Q: What chemical problem does this site pose?

A: The target, a FLYWCH-type domain-containing protein from Bdelloidea, presents strands rich in aromatic and aliphatic side chains, with charged groups among and around them. A helical binder has to cover the greasy surface while accommodating those charges. All structures and binding changes here are computed, not measured.

Q: Here is the target: MSKISENGTTKQKPRLDLNGHSYIQDRPYGEKIYWRCINYKSDSCHSRLRTCIITNSILKPPTEHSCKSNAIAHEVRVFSQQVAERALNTQETPEAIITNCYKNMSDPSIARLPVRENIKRRIRILRQNNQLVKEPNVPKFLSVPNELTLTHRKERFLCSDTGPGDDRILIFASPEQLQILQTSGEFLVDGTFKVVPEIFYQLFIIHTVYRNYVVPVIYALLRGKNTDTYQRLIDEILKIAPNWLPRLIMMDFEQASNY

And the starting binder: RSENFEELREKFREALESTFSFYENNGSDFYRTVEELGRHQAERVDAILSGAAELGVITEEERRELLEELRELIERLVEELKRREEQ

Folding the sequences together gives this model.
Amino acid sequence: MSKISENGTTKQKPRLDLNGHSYIQDRPYGEKIYWRCINYKSDSCHSRLRTCIITNSILKPPTEHSCKSNAIAHEVRVFSQQVAERALNTQETPEAIITNCYKNMSDPSIARLPVRENIKRRIRILRQNNQLVKEPNVPKFLSVPNELTLTHRKERFLCSDTGPGDDRILIFASPEQLQILQTSGEFLVDGTFKVVPEIFYQLFIIHTVYRNYVVPVIYALLRGKNTDTYQRLIDEILKIAPNWLPRLIMMDFEQASNY
Amino acid sequence: RSENFEELREKFREALESTFSFYENNGSDFYRTVEELGRHQAERVDAILSGAAELGVITEEERRELLEELRELIERLVEELKRREEQ
Repeated sequence: MSKISENGTTKQKPRLDLNGHSYIQDRPYGEKIYWRCINYKSDSCHSRLRTCIITNSILKPPTEHSCKSNAIAHEVRVFSQQVAERALNTQETPEAIITNCYKNMSDPSIARLPVRENIKRRIRILRQNNQLVKEPNVPKFLSVPNELTLTHRKERFLCSDTGPGDDRILIFASPEQLQILQTSGEFLVDGTFKVVPEIFYQLFIIHTVYRNYVVPVIYALLRGKNTDTYQRLIDEILKIAPNWLPRLIMMDFEQASNY
Repeated sequence: RSENFEELREKFREALESTFSFYENNGSDFYRTVEELGRHQAERVDAILSGAAELGVITEEERRELLEELRELIERLVEELKRREEQ
């Protein structure tokens, strides 16, 4: 039997579960909701189905899967979503949240969860970040003196400008990107170092793995080739994202003229 | 066109493709439609390119040209996602 979970993603997007497979919602069209297998990209699975937007009944059953079913992964996702929902919308203690969310999980799925103490820590962090993320610690550069760095409708993207100088750094991010940045621990920097020249600008894009995809979370324009440029970049990011706790930052270096 | 122009073009292309792929597979609480995603990405590109031009990384002419190219890329990504969602 099909089951539509209102909080099927970490962003509280609907997810449909049927016969050990999971589907994410495509956009609604008319009186129908189109669903595609969550493994569409990862396993090139093209299974799709349709439901009625009013009744949620299946209008067109799923086509054949080329991926395997994963009921355990579904249970783990549901647990994580329920924990986050309770953390943000109730005053339950972390222990009570964990106990209530465990109730309907199978033993194999429980074995796939983080240890209880890490779940409690996650709950406390979620509650703290909920108050901070509403107003991220963005420097008050709304008074940035150069109006050319502020478009009439884009000013919320420029989060940091260290000002004129040989080591100027500009950082761009949306509130959504800052939220993802602060909940992730492993990052990949996509930048290119050039051996010369005296004044050196480039775009650094910091990515993280989020929900099995590599997503950009920080764009930085860097001026200078100072050997501590990365430390200065990290320090500036910490000013706009004080809950950022990177555990691993991998550098992906590529010369512009690879031979 | 300068080497900085070409480098920005490639970095933005990769970042945009990653962003649209994420949206296709995970959805978003922030955007109801892929058109909204596209508009937001165009605004972000505009802001970053304006900063690049201020810093002298690219010329104003290069900024306008690259912005137009990236807006066209965003439109193609939006249309491609809409087409795949109808299958």

Could K11→E with N25→Q cost the binder some of its grip?

A: Yes, the predicted grip loosens, so the starting design stays. In the binder's first helix, K11 forms a salt bridge with target D190, and N25 hydrogen-bonds to target Y213. The mutant has no reliable placement. Glutamate could repel D190, but either substitution may be responsible.

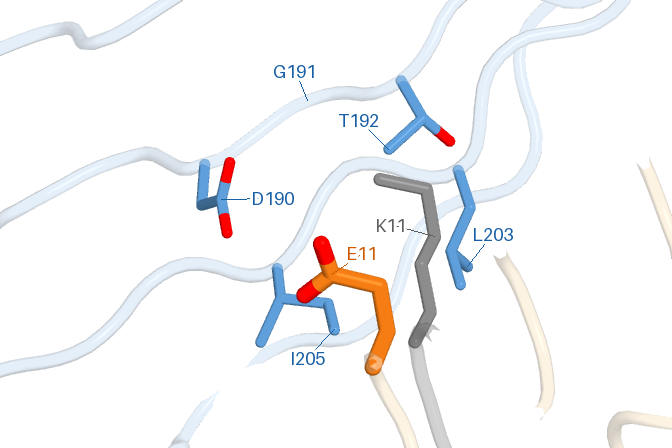
K11→E near target D190 and L203, with the old side chain gray, the new one orange and target residues blue. The close-ups each come from a single predicted structure, whose polar contacts are dashed; the discussion ignores those that don't recur across predictions.

Q: Is the mutant with L55→A and E85→L predicted to be the better binder?

A: No, it is predicted to be worse, and is dropped. L55, in the second helix, nestles against target R168, L170, Y201 and L221, while E85, in the third, makes no lasting contact. The mutant's position is uncertain. Lost leucine bulk is the likelier cause, though it is not isolated.

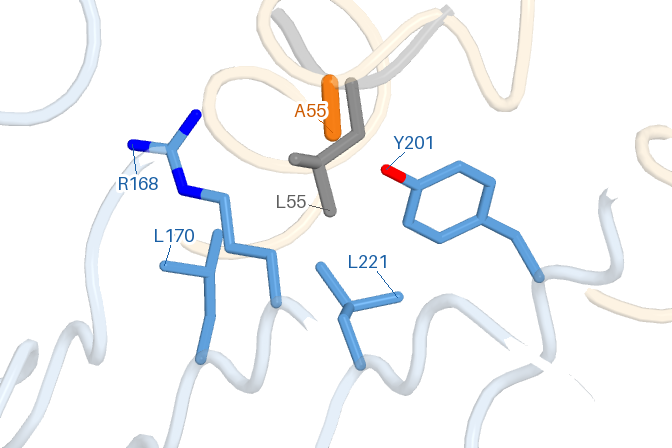
L55→A overlaid on the earlier pose, with target R168, L170, Y201 and L221.

Q: V57→M: good idea or bad idea for binding?

A: Good idea: predicted affinity rises sharply, making this the best design so far. In a binder loop, valine touches only target Y201, whereas the longer, flexible methionine also reaches Q202 and L221. The binder shifts, and its K11 loses the D190 salt bridge but gains a hydrogen bond to the target's L203 backbone. Both reach and reseating may contribute.

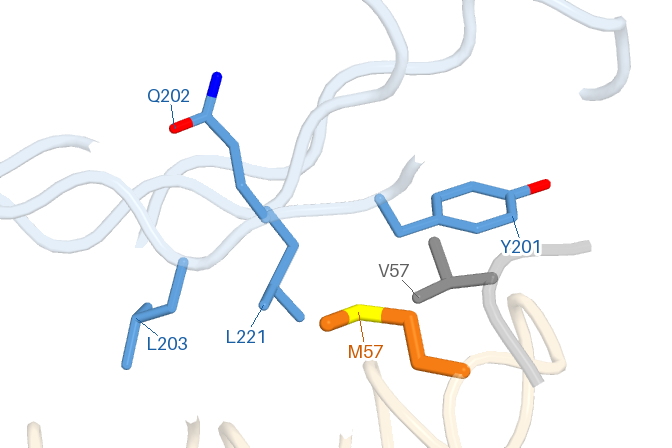
V57→M with target Y201, Q202 and L221.

Q: Give a verdict on E14→S with A47→I: tighter, looser or the same?

A: Tighter in the prediction, and both carry forward. Serine removes a first-helix negative charge near target D190 and hydrogen-bonds to target Q255. In the second helix, isoleucine meets the same target rings as alanine, F157 and F172, with more hydrocarbon. The pose moves, and either substitution could explain the gain.

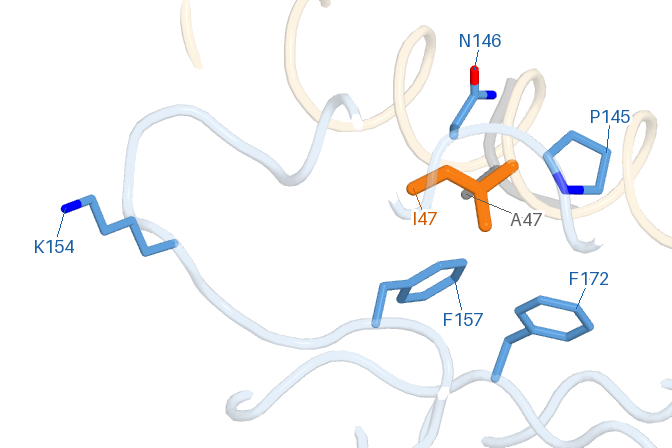
A47→I with target F157 and F172.

Q: Could F22→S weaken the binder's hold?

A: Yes, the modelled hold weakens greatly, so F22 stays. Its ring, on the first helix, lies against target Y210, R211, Y213 and V215. Serine keeps no stable contact and the binder adopts a different pose, suggesting that the ring anchors this end.

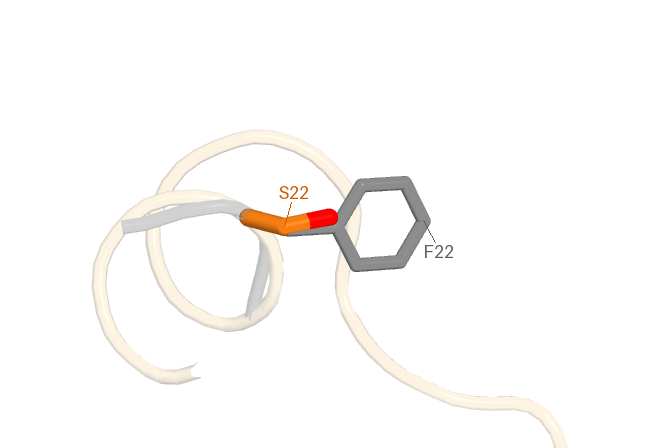
F22→S with the old binder overlaid on the new pose and no target residue near enough to draw.

Q: Is N26→Y with I47→V expected to bind better?

A: No, it is expected to bind much worse, and is discarded. Binder position 26 trades target R211 for Y210 and Y213, while valine still touches target F157 and F172. The pose shifts and binder F22 loses R211. Tyrosine may crowd that region, or valine may fill its space less well.

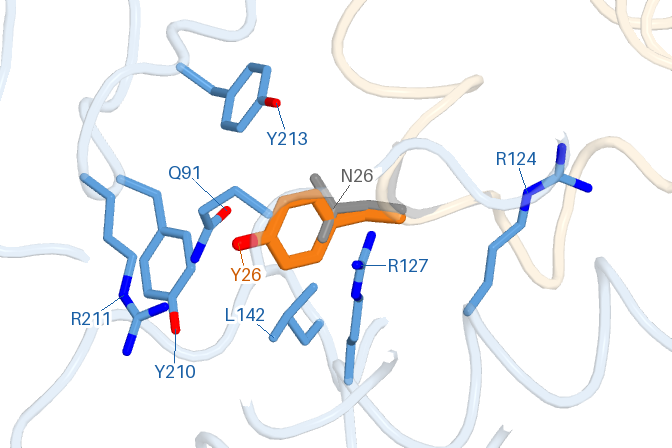
N26→Y near target Y210, R211 and Y213, with the old binder overlaid on the new pose.

Q: N25→Q with E54→A: a good or bad move?

A: Bad: predicted binding drops steeply, and neither is kept. Glutamine still touches target Y213 but loses asparagine's hydrogen bond, perhaps because it is too long. E54, in the second helix, only grazes target R168, and alanine has no regular partner. Binder K11 also loses its bond to the target's D190 backbone.

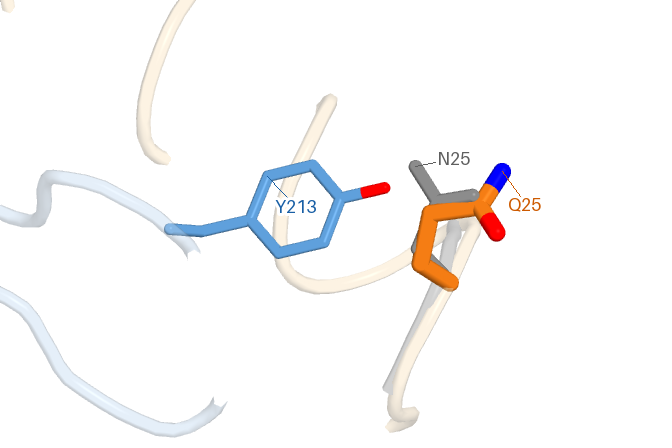
N25→Q beside target Y213, with the old binder overlaid on the new pose.

Q: What is the verdict on R44→Q with D46→E?

A: Predicted binding is about the same, so the best design so far stands. In the second helix, glutamine gives up arginine's salt bridge to target E155 but stays against F157 as the pose shifts. Neither acid at binder position 46 holds a contact. The bridge seems dispensable.

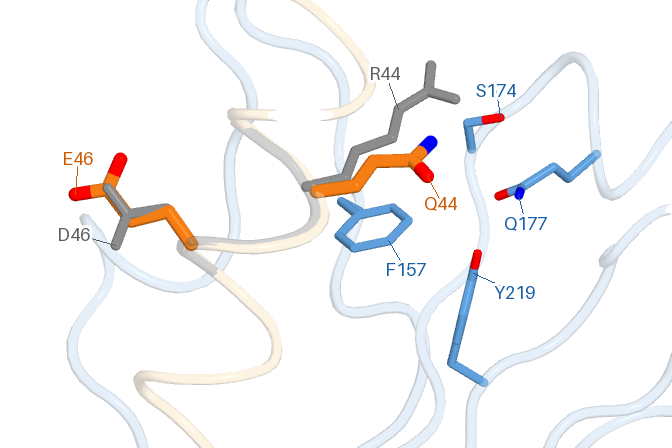
R44→Q and D46→E near target F157, S174 and Q177, with the old binder overlaid on the new pose.

Q: Could N25→L with E43→N cost some grip?

A: Yes, a great deal in the prediction, and both are rejected. Leucine cannot make N25's side-chain hydrogen bond to target Y213, and asparagine shortens a second-helix residue that rests on target T151. With no dependable pose for the mutant, the cause stays open.

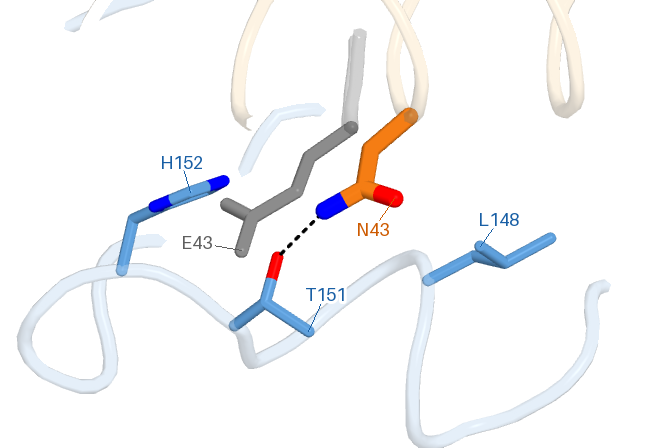
E43→N with target L148, T151 and H152.

Q: Is K11→Y predicted to be the better binder?

A: No, far worse, so lysine remains. It lies along target D190 and L203 and hydrogen-bonds to both backbones. The tyrosine mutant cannot be placed with confidence. Together with the glutamate mutant, this suggests that the spot suits a slender, positive side chain.

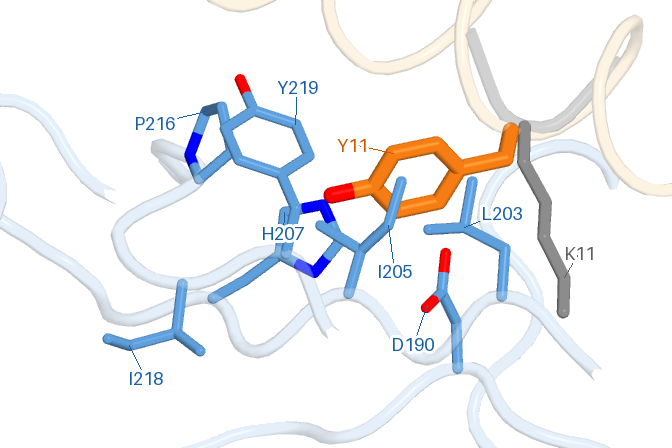
K11→Y overlaid on the earlier pose, with target D190, L203 and I205.

Q: L8→Y with I48→R: good or bad for binding?

A: Bad: computed affinity falls a long way, and the pair is dropped. First-helix L8 touches target L203, and second-helix I48 sits against target F157, F172 and Y219. No convincing pose emerges. Burying a charge among those rings could be costly, as could tyrosine's extra bulk.

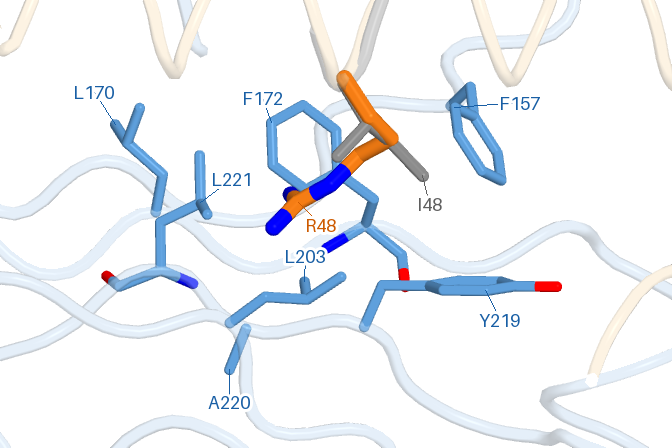
I48→R overlaid on the earlier pose, with target F157, F172 and Y219.

Q: Tighter, looser or the same with S18→F and T19→V?

A: Much looser in the prediction, so neither carries forward. On the first helix, serine merely brushes target V214 and Q255, and threonine brushes P216. Phenylalanine presses against target H207 and V214, and valine against P216. These fuller contacts do not explain the loss.

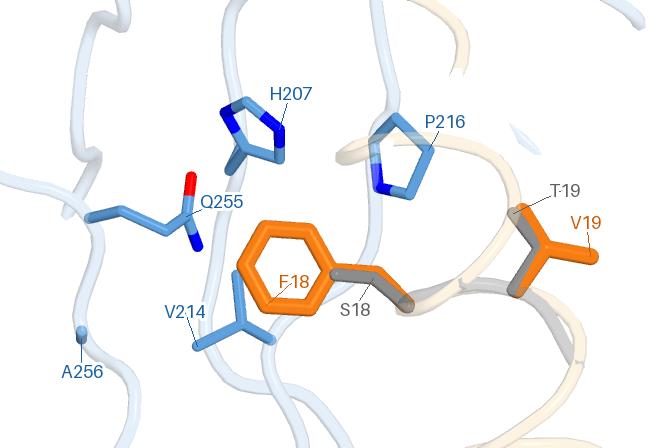
S18→F and T19→V near target H207, V214 and P216, with the old binder overlaid on the new pose.

Q: Could E7→A with R44→Y loosen the grip?

A: Yes, the predicted grip loosens severely, and both are discarded. First-helix position 7 has no lasting partner either way. Tyrosine leaves target E155 and F157 to hydrogen-bond with H207, while binder K11 loses its backbone bonds and F22 loses target Y210. Since the glutamine mutant manages without the salt bridge, the shifted pose is the likelier problem.

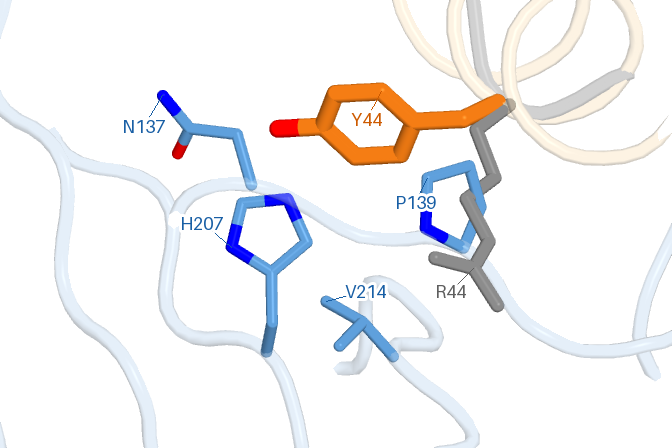
R44→Y near target H207 and V214, with the old binder overlaid on the new pose.

Q: Should S14→R with H40→E make a better binder?

A: Yes, it is predicted to be better and becomes the best design so far. Arginine exchanges serine's bond to target Q255 for salt bridges with D190 and E254, and leans on F253. In the second helix, histidine hardly reaches target R153, whereas glutamate hydrogen-bonds to T151. The pose adjusts, bringing binder A15 against target I205. Charge pairing plausibly helps, but neither substitution is tested alone.

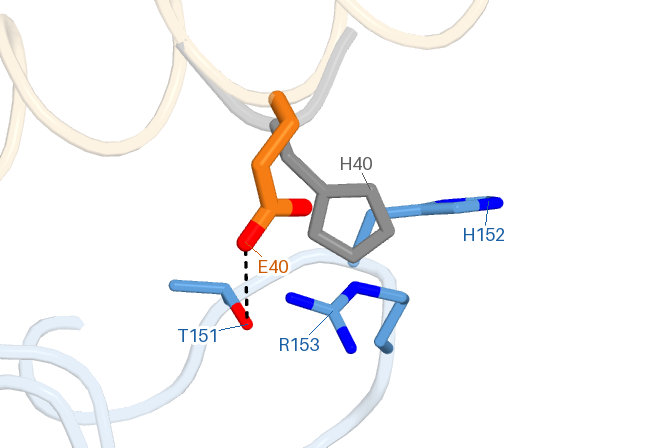
H40→E with target T151, H152 and R153.

Q: E7→L with I48→T: good idea or bad?

A: Bad: modelled binding drops heavily, and neither is retained. Binder position 7 moves from target Q202 to T192. Threonine keeps target F172 and Y219 but loses F157 and L221, perhaps being too small and polar. The shifted binder regains K11's salt bridge to target D190, evidently without making up the loss.

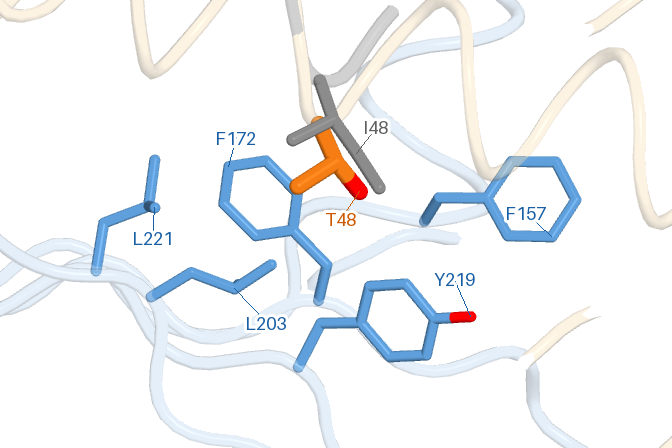
I48→T with target F157, F172, Y219 and L221.

Q: And the verdict on N26→I with I48→A?

A: Far looser by prediction, so the best design so far is unchanged. Isoleucine cannot reproduce N26's hydrogen bond to the target's R211 backbone, and alanine removes most of the side chain facing the target's aromatic cluster. The mutant's placement is unresolved, and either loss could matter.

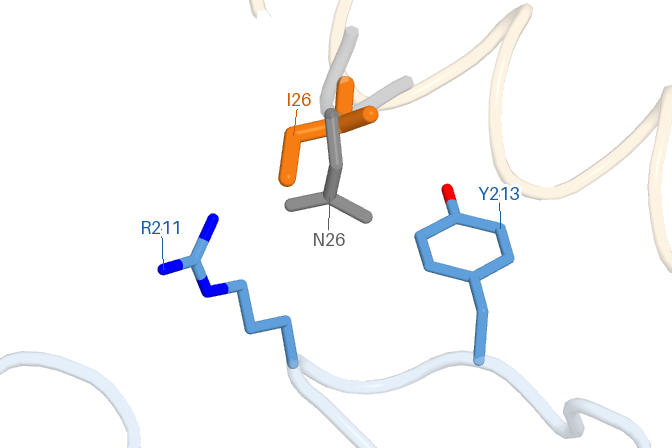
N26→I overlaid on the earlier pose, with target R211 and Y213.

Q: Which design is best overall?

A: The one carrying E14→R, H40→E, A47→I and V57→M. It has a confidently modelled interface and is predicted to bind far better than the start: RSENFEELREKFRRALESTFSFYENNGSDFYRTVEELGREQAERVDIILSGAAELGMITEEERRELLEELRELIERLVEELKRREEQ

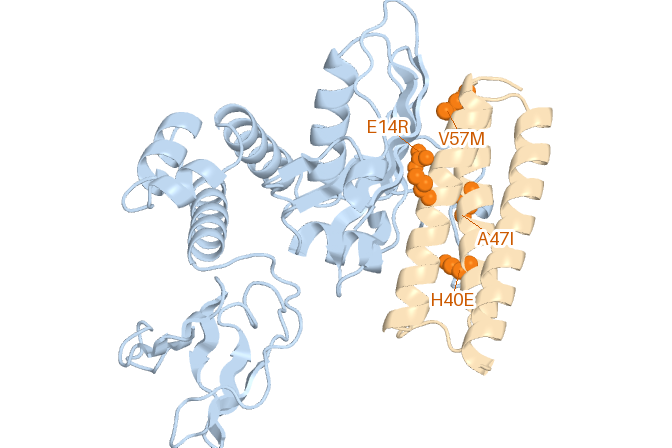
The final complex, with the target pale blue, the binder pale orange and side chains that differ from the start as orange spheres.

Q: What does this target want from a binder?

A: The predictions favor a hydrophobic middle, with binder I47 and I48 against target F157 and F172, L55 against L170 and L221, and methionine at 57 reaching Y201 and Q202. On the first helix, they favor an aromatic ring at 22 beside target Y210 and Y213, lysine at 11, and arginine at 14 facing target D190 and E254. Short amides at binder 25 and 26, and glutamate at 40, supply hydrogen bonds. Single substitutions support the choices at 11, 22 and 57, while the rest depend on paired substitutions and contacts.

The predictions argue against shrinking the hydrophobic anchors, putting polar or charged groups at binder 48, or placing acids near target D190. Added aromatic bulk also warrants caution, since every mutant that introduces a tyrosine or phenylalanine is predicted to bind much worse.